The target is a chemoreceptor zinc-binding domain-containing protein, with this sequence: MNIDFYLAKHKHLMWKIRLKAFLIGLKDMEEKQVVSHHDCDLGKWLDNFAMNEYKNIEELKKLEKLHIKMHNVVADIVRVKNENNMEEACKLYKMMKAYSDNIIALLDIVDNKLKQIG

The starting binder is a nanobody: EVQLVESGGGLVQPGGSLRLSCAASGSISRFSIMAWYRQAPGKGRELVAGILLETDAGYADSVKGRFTISRDNAKNTLYLQMNSLRPEDTAVYYCAFFEFSVNSSGDPEYWGQGTLVTVSS

Predicted complex (target, then binder):
């Protein structure tokens, strides 16, 4: 299964914006939508193909770990915001942004390494 | 740095209409969320409407069906069309813009100074 790294990065940006819109009260969000985002093409690609086929790429292991952490923190943001704890939701959003920035950087590194494997 | 200036507020009778404008000193294409907030006397500032990117609008329940948010990238302006105005819509209205690389707070990076809307018979 091939993954589109450009699309994966774009989807991460869109989720950050959508989560911000939720945080400020512009849009509602359900935990089911959060789970569906974690189950996106990147998660499926990592689970089903990439870790088995490209096991010598260390950045792929880091990407998998950060993807799991990002999923968990996004779920926590939705939960604590819906519990009316805005201060904690903002702290977690800051953490999520840091994970997202690292994921995007790792996607570029992995993309380049996979282009070298032919 | 971007400066935001609201205009179009005023005194209007119940059932009337107003169109608010928020002129930006620079390109509005750089913002991920552009929104209108309002603050009634004795109350906190509340979200009224917002637009994600170009077309994805959201509204507070109290204004759905009556208010329409829109943007004009050529004029670097955000609009709020307010129809069927009610006395409870009386407030100072503020525009607020969020950058793509936003800080992690719930607060917008840029605020206007506000424009007063008074709905009274």
């Amino acid at each position: 299964m091939n993954i589109d790294f450009y699309l994966a990065k774009h989807k991460h940006l869109m989720w950050k914006i959508r989560l911000k819109a939720f945080l400020i009260g512009l849009k509602d969000m359900e935990e089911k939508q959060v789970v569906s985002h974690h189950d996106c093409d990147l998660g499926k690609w990592l689970d089903n193909f990439a870790m088995n086929e490209y096991k010598n790429i260390e950045e792929l292991k880091k990407l998998e770990k950060l993807h799991i952490k990002m999923h968990n923190v996004v779920a926590d943001i939705v939960r604590v915001k819906n519990e009316n704890n805005m201060e904690e939701a903002c702290k977690l959003y800051k953490m999520m942004k840091a994970y997202s920035d690292n994921i995007i950087a790792l996607l570029d590194i992995v993309d380049n390494k996979l282009k070298q494997i032919g | 740095e971007v400066q935001l200036v609201e205009s179009g507020g005023g005194l209007v009778q119940p059932g009337g209409s107003l169109r608010l404008s928020c002129a930006a000193s620079g390109s509005i294409s750089r913002f991920s969320i552009m929104a209108w907030y309002r603050q009634a006397p004795g109350k906190g500032r509340e979200l009224v409407a917002g637009i994600l990117l170009e077309t994805d609008a959201g509204y507070a329940d109290s204004v759905k069906g009556r208010f329409t948010i829109s943007r004009d990238n050529a004029k670097n302006t955000l609009y709020l069309q307010m129809n069927s105005l009610r006395p409870e819509d009386t407030a100072v209205y503020y525009c607020a813009f969020f950058e793509f690389s936003v800080n992690s707070s719930g607060d917008p990076e840029y605020w206007g100074q506000g424009t007063l809307v008074t709905v009274s018979s």

All the structures and binding effects that follow are computed, and none has been measured.

We begin with I33H/G106Y, numbering the nanobody straight along its chain, and computed binding goes down sharply. In the starting design, our template, I33 in CDR1 rests against the target's K20, A21 and I24, while G106 in CDR3 only grazes K20 and I24. The mutant cannot be placed reliably on the target. A polar histidine may suit that largely nonpolar patch poorly, or tyrosine may be too big for the glycine's place, but we cannot separate the two effects.

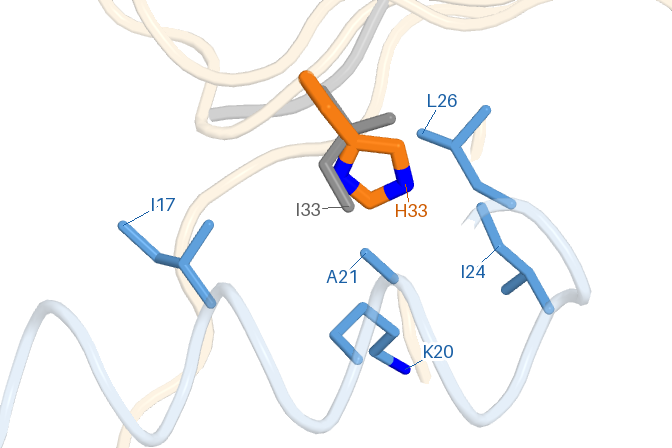
I33H is overlaid on the template's pose, with the old side chain in gray, the new one in orange, and target residues I17, K20, A21, I24 and L26 in blue. In every panel, a dashed line is a polar contact in that particular model; the discussion ignores those that don't recur across predictions.

With G58L, in CDR2, computed binding goes far down. The template's glycine makes only glancing contact with the target's L26 and K27, and the leucine mutant has no dependable bound structure. Light contact can look like room to grow, but the glycine may be what lets this target loop come so close.

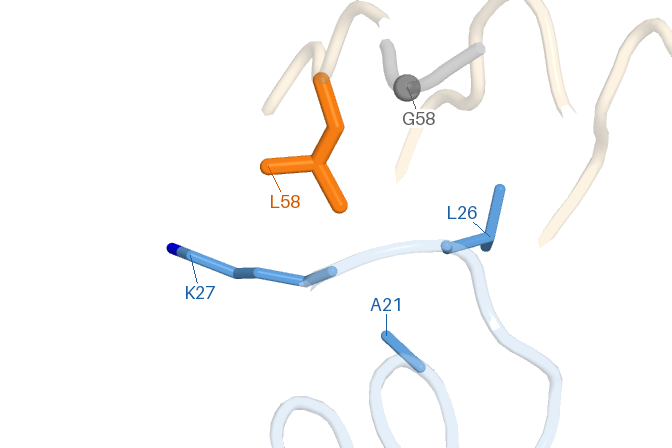
G58L is shown with target residues A21, L26 and K27.

The double mutant D56S/S104R sends computed binding down. In the template, D56 forms a salt bridge with the target's K27, and S104 lies against its K94. The mutant's placement is uncertain, so we have only chemistry to go on. Serine gives up the negative charge that pairs with K27, and arginine brings a positive charge toward a lysine. Either could account for the loss.

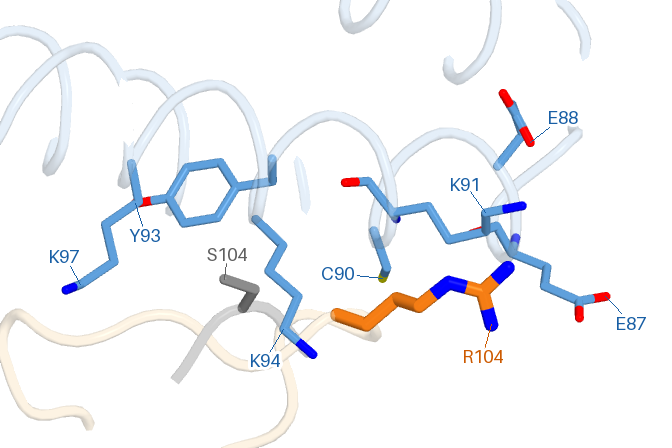
S104R is overlaid on the template's pose, among target residues including K91, Y93, K94 and K97.

Next is G58L/F98L, and computed binding goes down a long way. F98, in CDR3, normally presses against the target's K20 and I24, with G58 just brushing its L26 and K27. No trustworthy complex emerges for the mutant. Since G58L causes a large drop by itself, we learn little about leucine at 98.

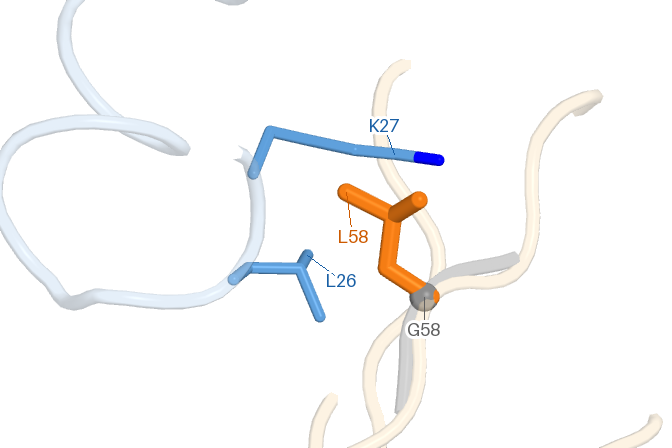
G58L from the double mutant is superimposed on the template's pose, beside target residues L26 and K27.

Computed binding goes down with N103V, in CDR3. The template has a backbone hydrogen bond between N103 and the target's K20, whereas the mutant's contacts cannot be read with confidence. Asparagine readily adopts turn shapes that a branched valine disfavors, so the mutation may disturb the loop that presents this bond.

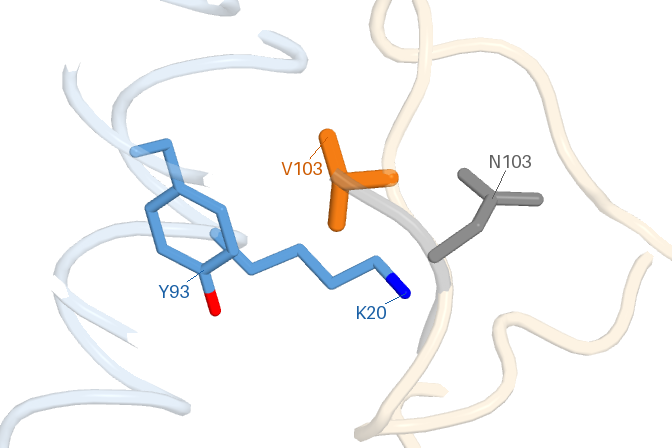
N103V appears with target residues K20 and Y93.

Now take G58V: computed binding goes steeply down. Where glycine skims the target's L26 and K27, valine leaves us without a credible binding arrangement. Valine is smaller than leucine, yet both are costly, which suggests that this position has very little room for a side chain.

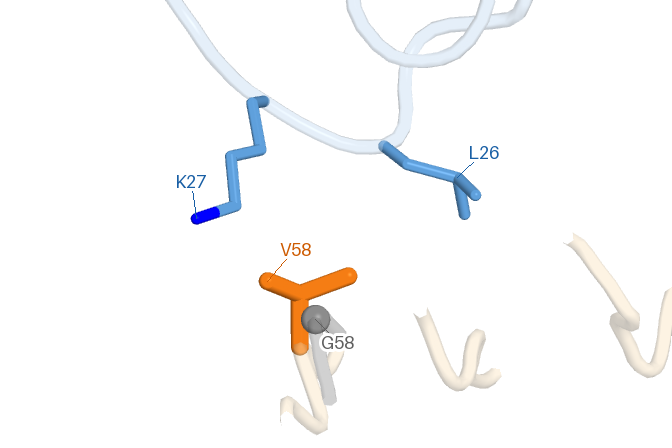
G58V is drawn next to target residues L26 and K27.

One position earlier we have A57P, and computed binding goes up by a large margin. Alanine makes a backbone hydrogen bond to the target's K27, and proline keeps it. Elsewhere, the binder's L52 gains contact with K27, and its F100 with the target's M14. Proline restricts the backbone, so a reasonable inference is that it holds CDR2 in a shape that already fits the target loop. This mutant becomes the template.

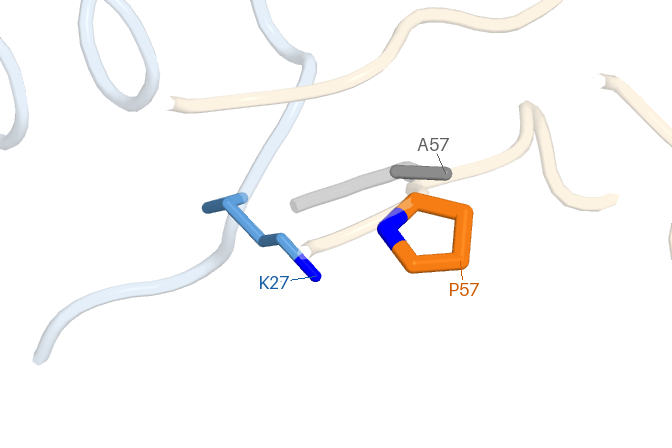
A57P is shown with the target's K27.

On that template, F98Y leaves computed binding about level. Tyrosine sits against the target's K20 and I24 just as phenylalanine does. The shared aromatic ring seems to supply the contact, with no evident benefit from the added hydroxyl, and the template keeps F98.

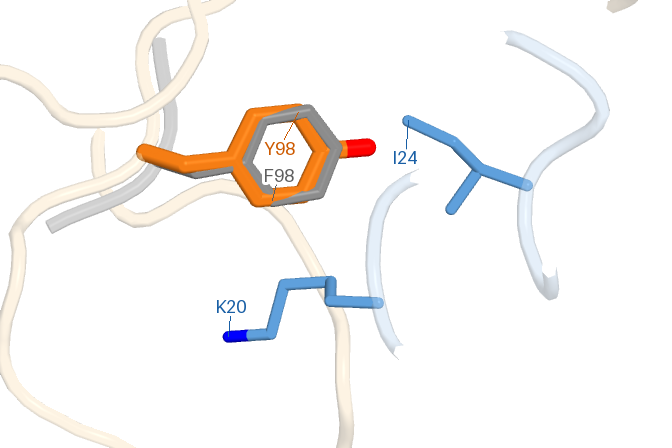
F98Y appears beside target residues K20 and I24.

The single mutation I33Q takes computed binding far down. Isoleucine lies on the target's K20, A21 and I24, and with glutamine there is no reliable complex to inspect. This time the loss belongs to position 33 alone. Alanine, isoleucine and the hydrocarbon stem of a lysine offer a greasy surface, and a preference for a nonpolar partner would fit both this mutant and the earlier one containing histidine.

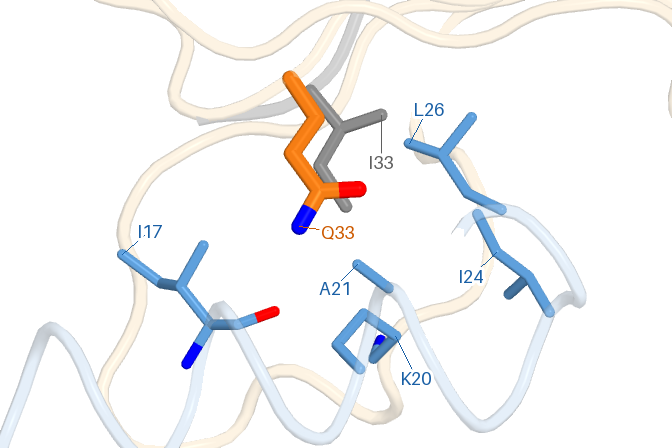
I33Q is laid over the template's pose, with target residues I17, K20, A21, I24 and L26.

For G50M, in CDR2, computed binding goes down heavily. Glycine only just reaches the target's L26, and the methionine mutant finds no convincing position on the target. Methionine would ordinarily be a good partner for leucine, so the likelier trouble is its size.

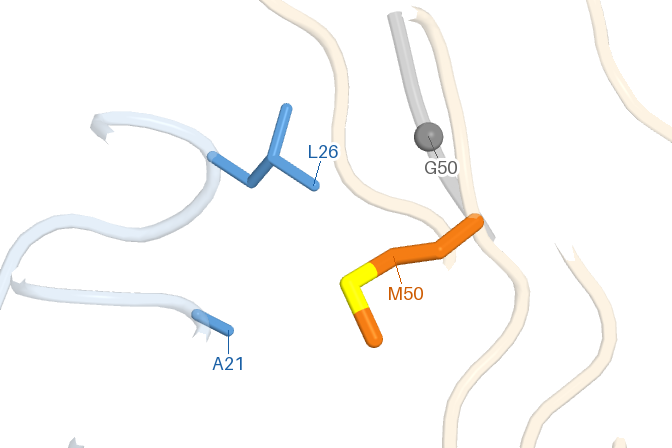
G50M is shown with target residues A21 and L26.

Back in CDR3, S104P makes little difference to computed binding. Proline leans on the target's K94, as serine does, while the binder's F100 loses its contact with the target's M14 at no apparent cost. Stiffening a loop evidently does not help everywhere, and serine stays in the template.

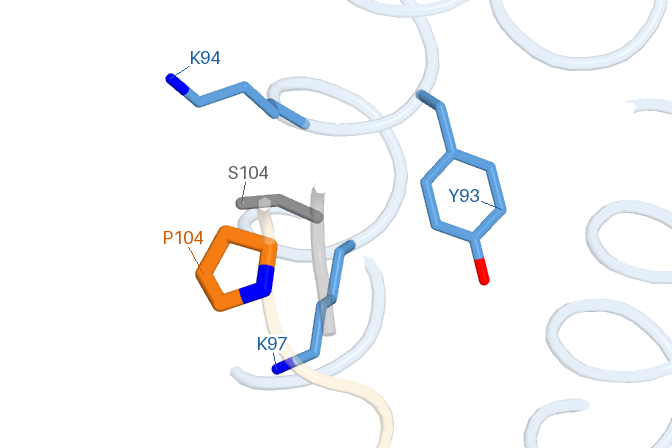
S104P is drawn with target residues Y93, K94 and K97.

When we turn to S32N, in CDR1, computed binding goes up. Both serine and asparagine touch the target's I17, and the differences appear around them. The binder's I33 gains contact with I17, and its F100 picks up the target's K16 and K20 while leaving M14. The binder's I33 and F98 both lose contact with the target's I24. The larger side chain may settle the nanobody a little differently along this helix, although the contacts do not show which change matters. S32N joins A57P in the template.

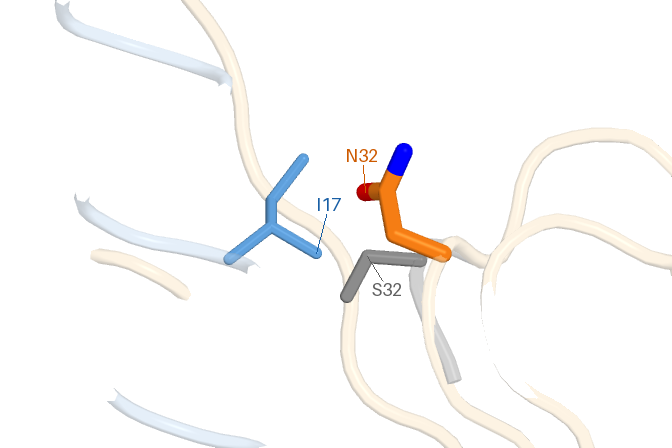
S32N appears next to the target's I17.

The pair D56E/S101W drives computed binding far down. In the template, D56 has its salt bridge to the target's K27, and S101 has a backbone hydrogen bond to its K16. We cannot say with confidence where the mutant sits. Glutamate keeps the charge but holds it farther out, and tryptophan puts a very large ring in place of a small side chain. Altered salt bridge geometry and crowding are both plausible, and neither mutation is tested alone.

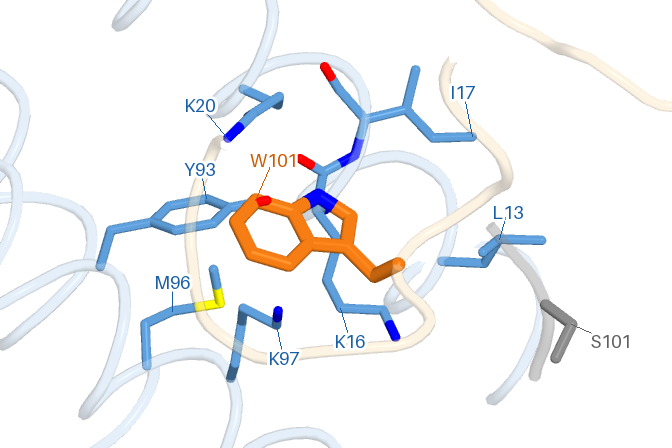
S101W is superimposed on the template's pose, among target residues including L13, K16, I17, K20 and Y93.

With V102I/P108K, both in CDR3, computed binding goes up. V102, which lies by the target's K20 and Y93 in the starting model, sits on its K9 and L13 in the current template. Isoleucine keeps K9 and L13 and also reaches the target's H10 and I104. Neither proline nor lysine at 108 has a consistent contact with the target. Meanwhile the binder's S104 gains a hydrogen bond to the target's K16, contact with its K97 and a backbone hydrogen bond to its D101. Fuller packing by isoleucine is an appealing explanation, but K108 could influence the loop's shape, so the credit goes to the pair. Both mutations enter the template.

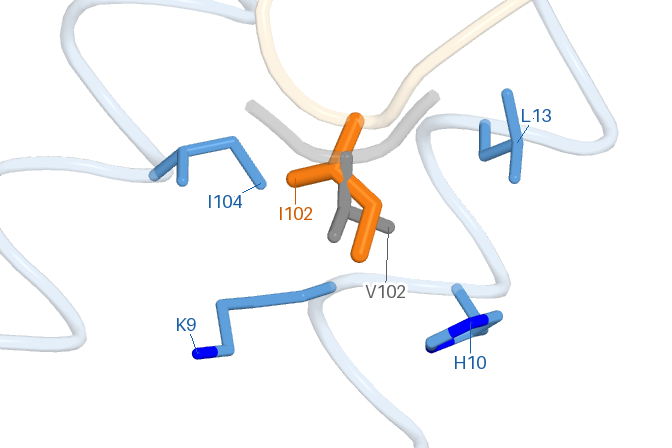
V102I is shown with target residues K9, H10, L13 and I104.

G50N brings computed binding down. Asparagine makes fuller contact with the target's L26 than glycine does. The binder's I33 shifts from the target's I17 and K20 toward its I24 and L26. In the framework, Y37 gains a hydrogen bond to the backbone of the target's I24, while L47 loses touch with that residue. New contacts, then, need not add up to a gain. Taken with the larger loss for methionine, this suggests that a side chain at 50 disturbs the fit of its neighbors. The glycine stays.

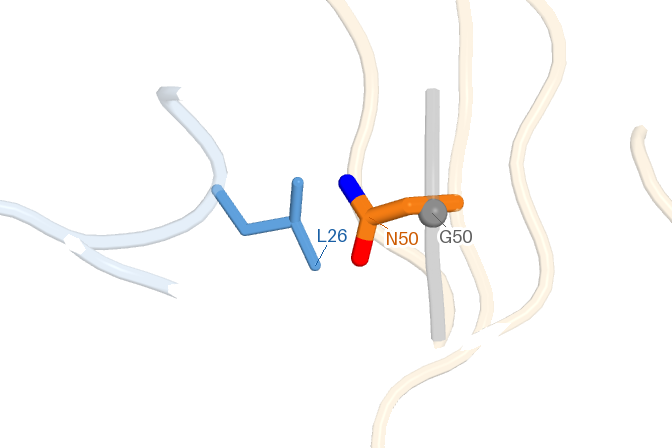
G50N is drawn beside the target's L26.

Computed binding holds roughly steady with S101T. Serine and threonine make the same backbone hydrogen bond to the target's K16, so the extra methyl group appears to be tolerated without adding anything. The template retains serine.

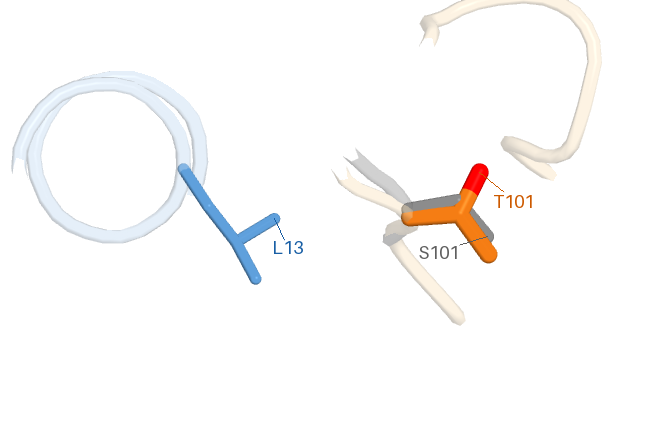
S101T appears with the target's L13.

The best design overall is therefore S32N/A57P/V102I/P108K. Its computed binding is far above that of the starting nanobody, and its interface is predicted with confidence.

Here is its sequence: EVQLVESGGGLVQPGGSLRLSCAASGSISRFNIMAWYRQAPGKGRELVAGILLETDPGYADSVKGRFTISRDNAKNTLYLQMNSLRPEDTAVYYCAFFEFSINSSGDKEYWGQGTLVTVSS

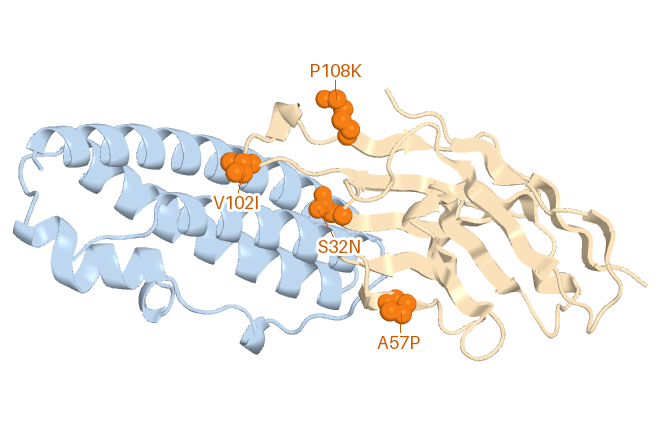
The whole final complex has the target in pale blue and the binder in pale orange, with orange spheres marking the side chains that differ from the start.

So what does this target want from a binder? Along its helix at I17, K20 and A21, the predictions favor a mostly nonpolar cover, supplied by the binder's I33, L52, L53, F98 and F100. Isoleucine is strongly preferred to glutamine at 33, either phenylalanine or tyrosine serves at 98, and asparagine does better than serine at 32.

At the target's stretch from I24 to K27, they favor a close approach, with framework L47 against it, proline at 57 keeping the backbone hydrogen bond, and glycines at 50 and 58. Every larger residue tried at those glycines lowers computed binding. Aspartate at 56 looks worth keeping for its salt bridge to K27, though it is only ever changed alongside another mutation.

In CDR3, the predictions favor isoleucine at 102, tested together with lysine at 108, against the target's K9, H10, L13 and I104. Small polar residues at 101 and 104 supply hydrogen bonds around the target's K16 and D101, and the binder's D107 pairs with its K16 and K97. The things to avoid are valine at 103, a polar residue at 33 and added bulk at 50 or 58. Large side chains at 101 and 106 and arginine at 104 are also suspect, on the weaker evidence of double mutants.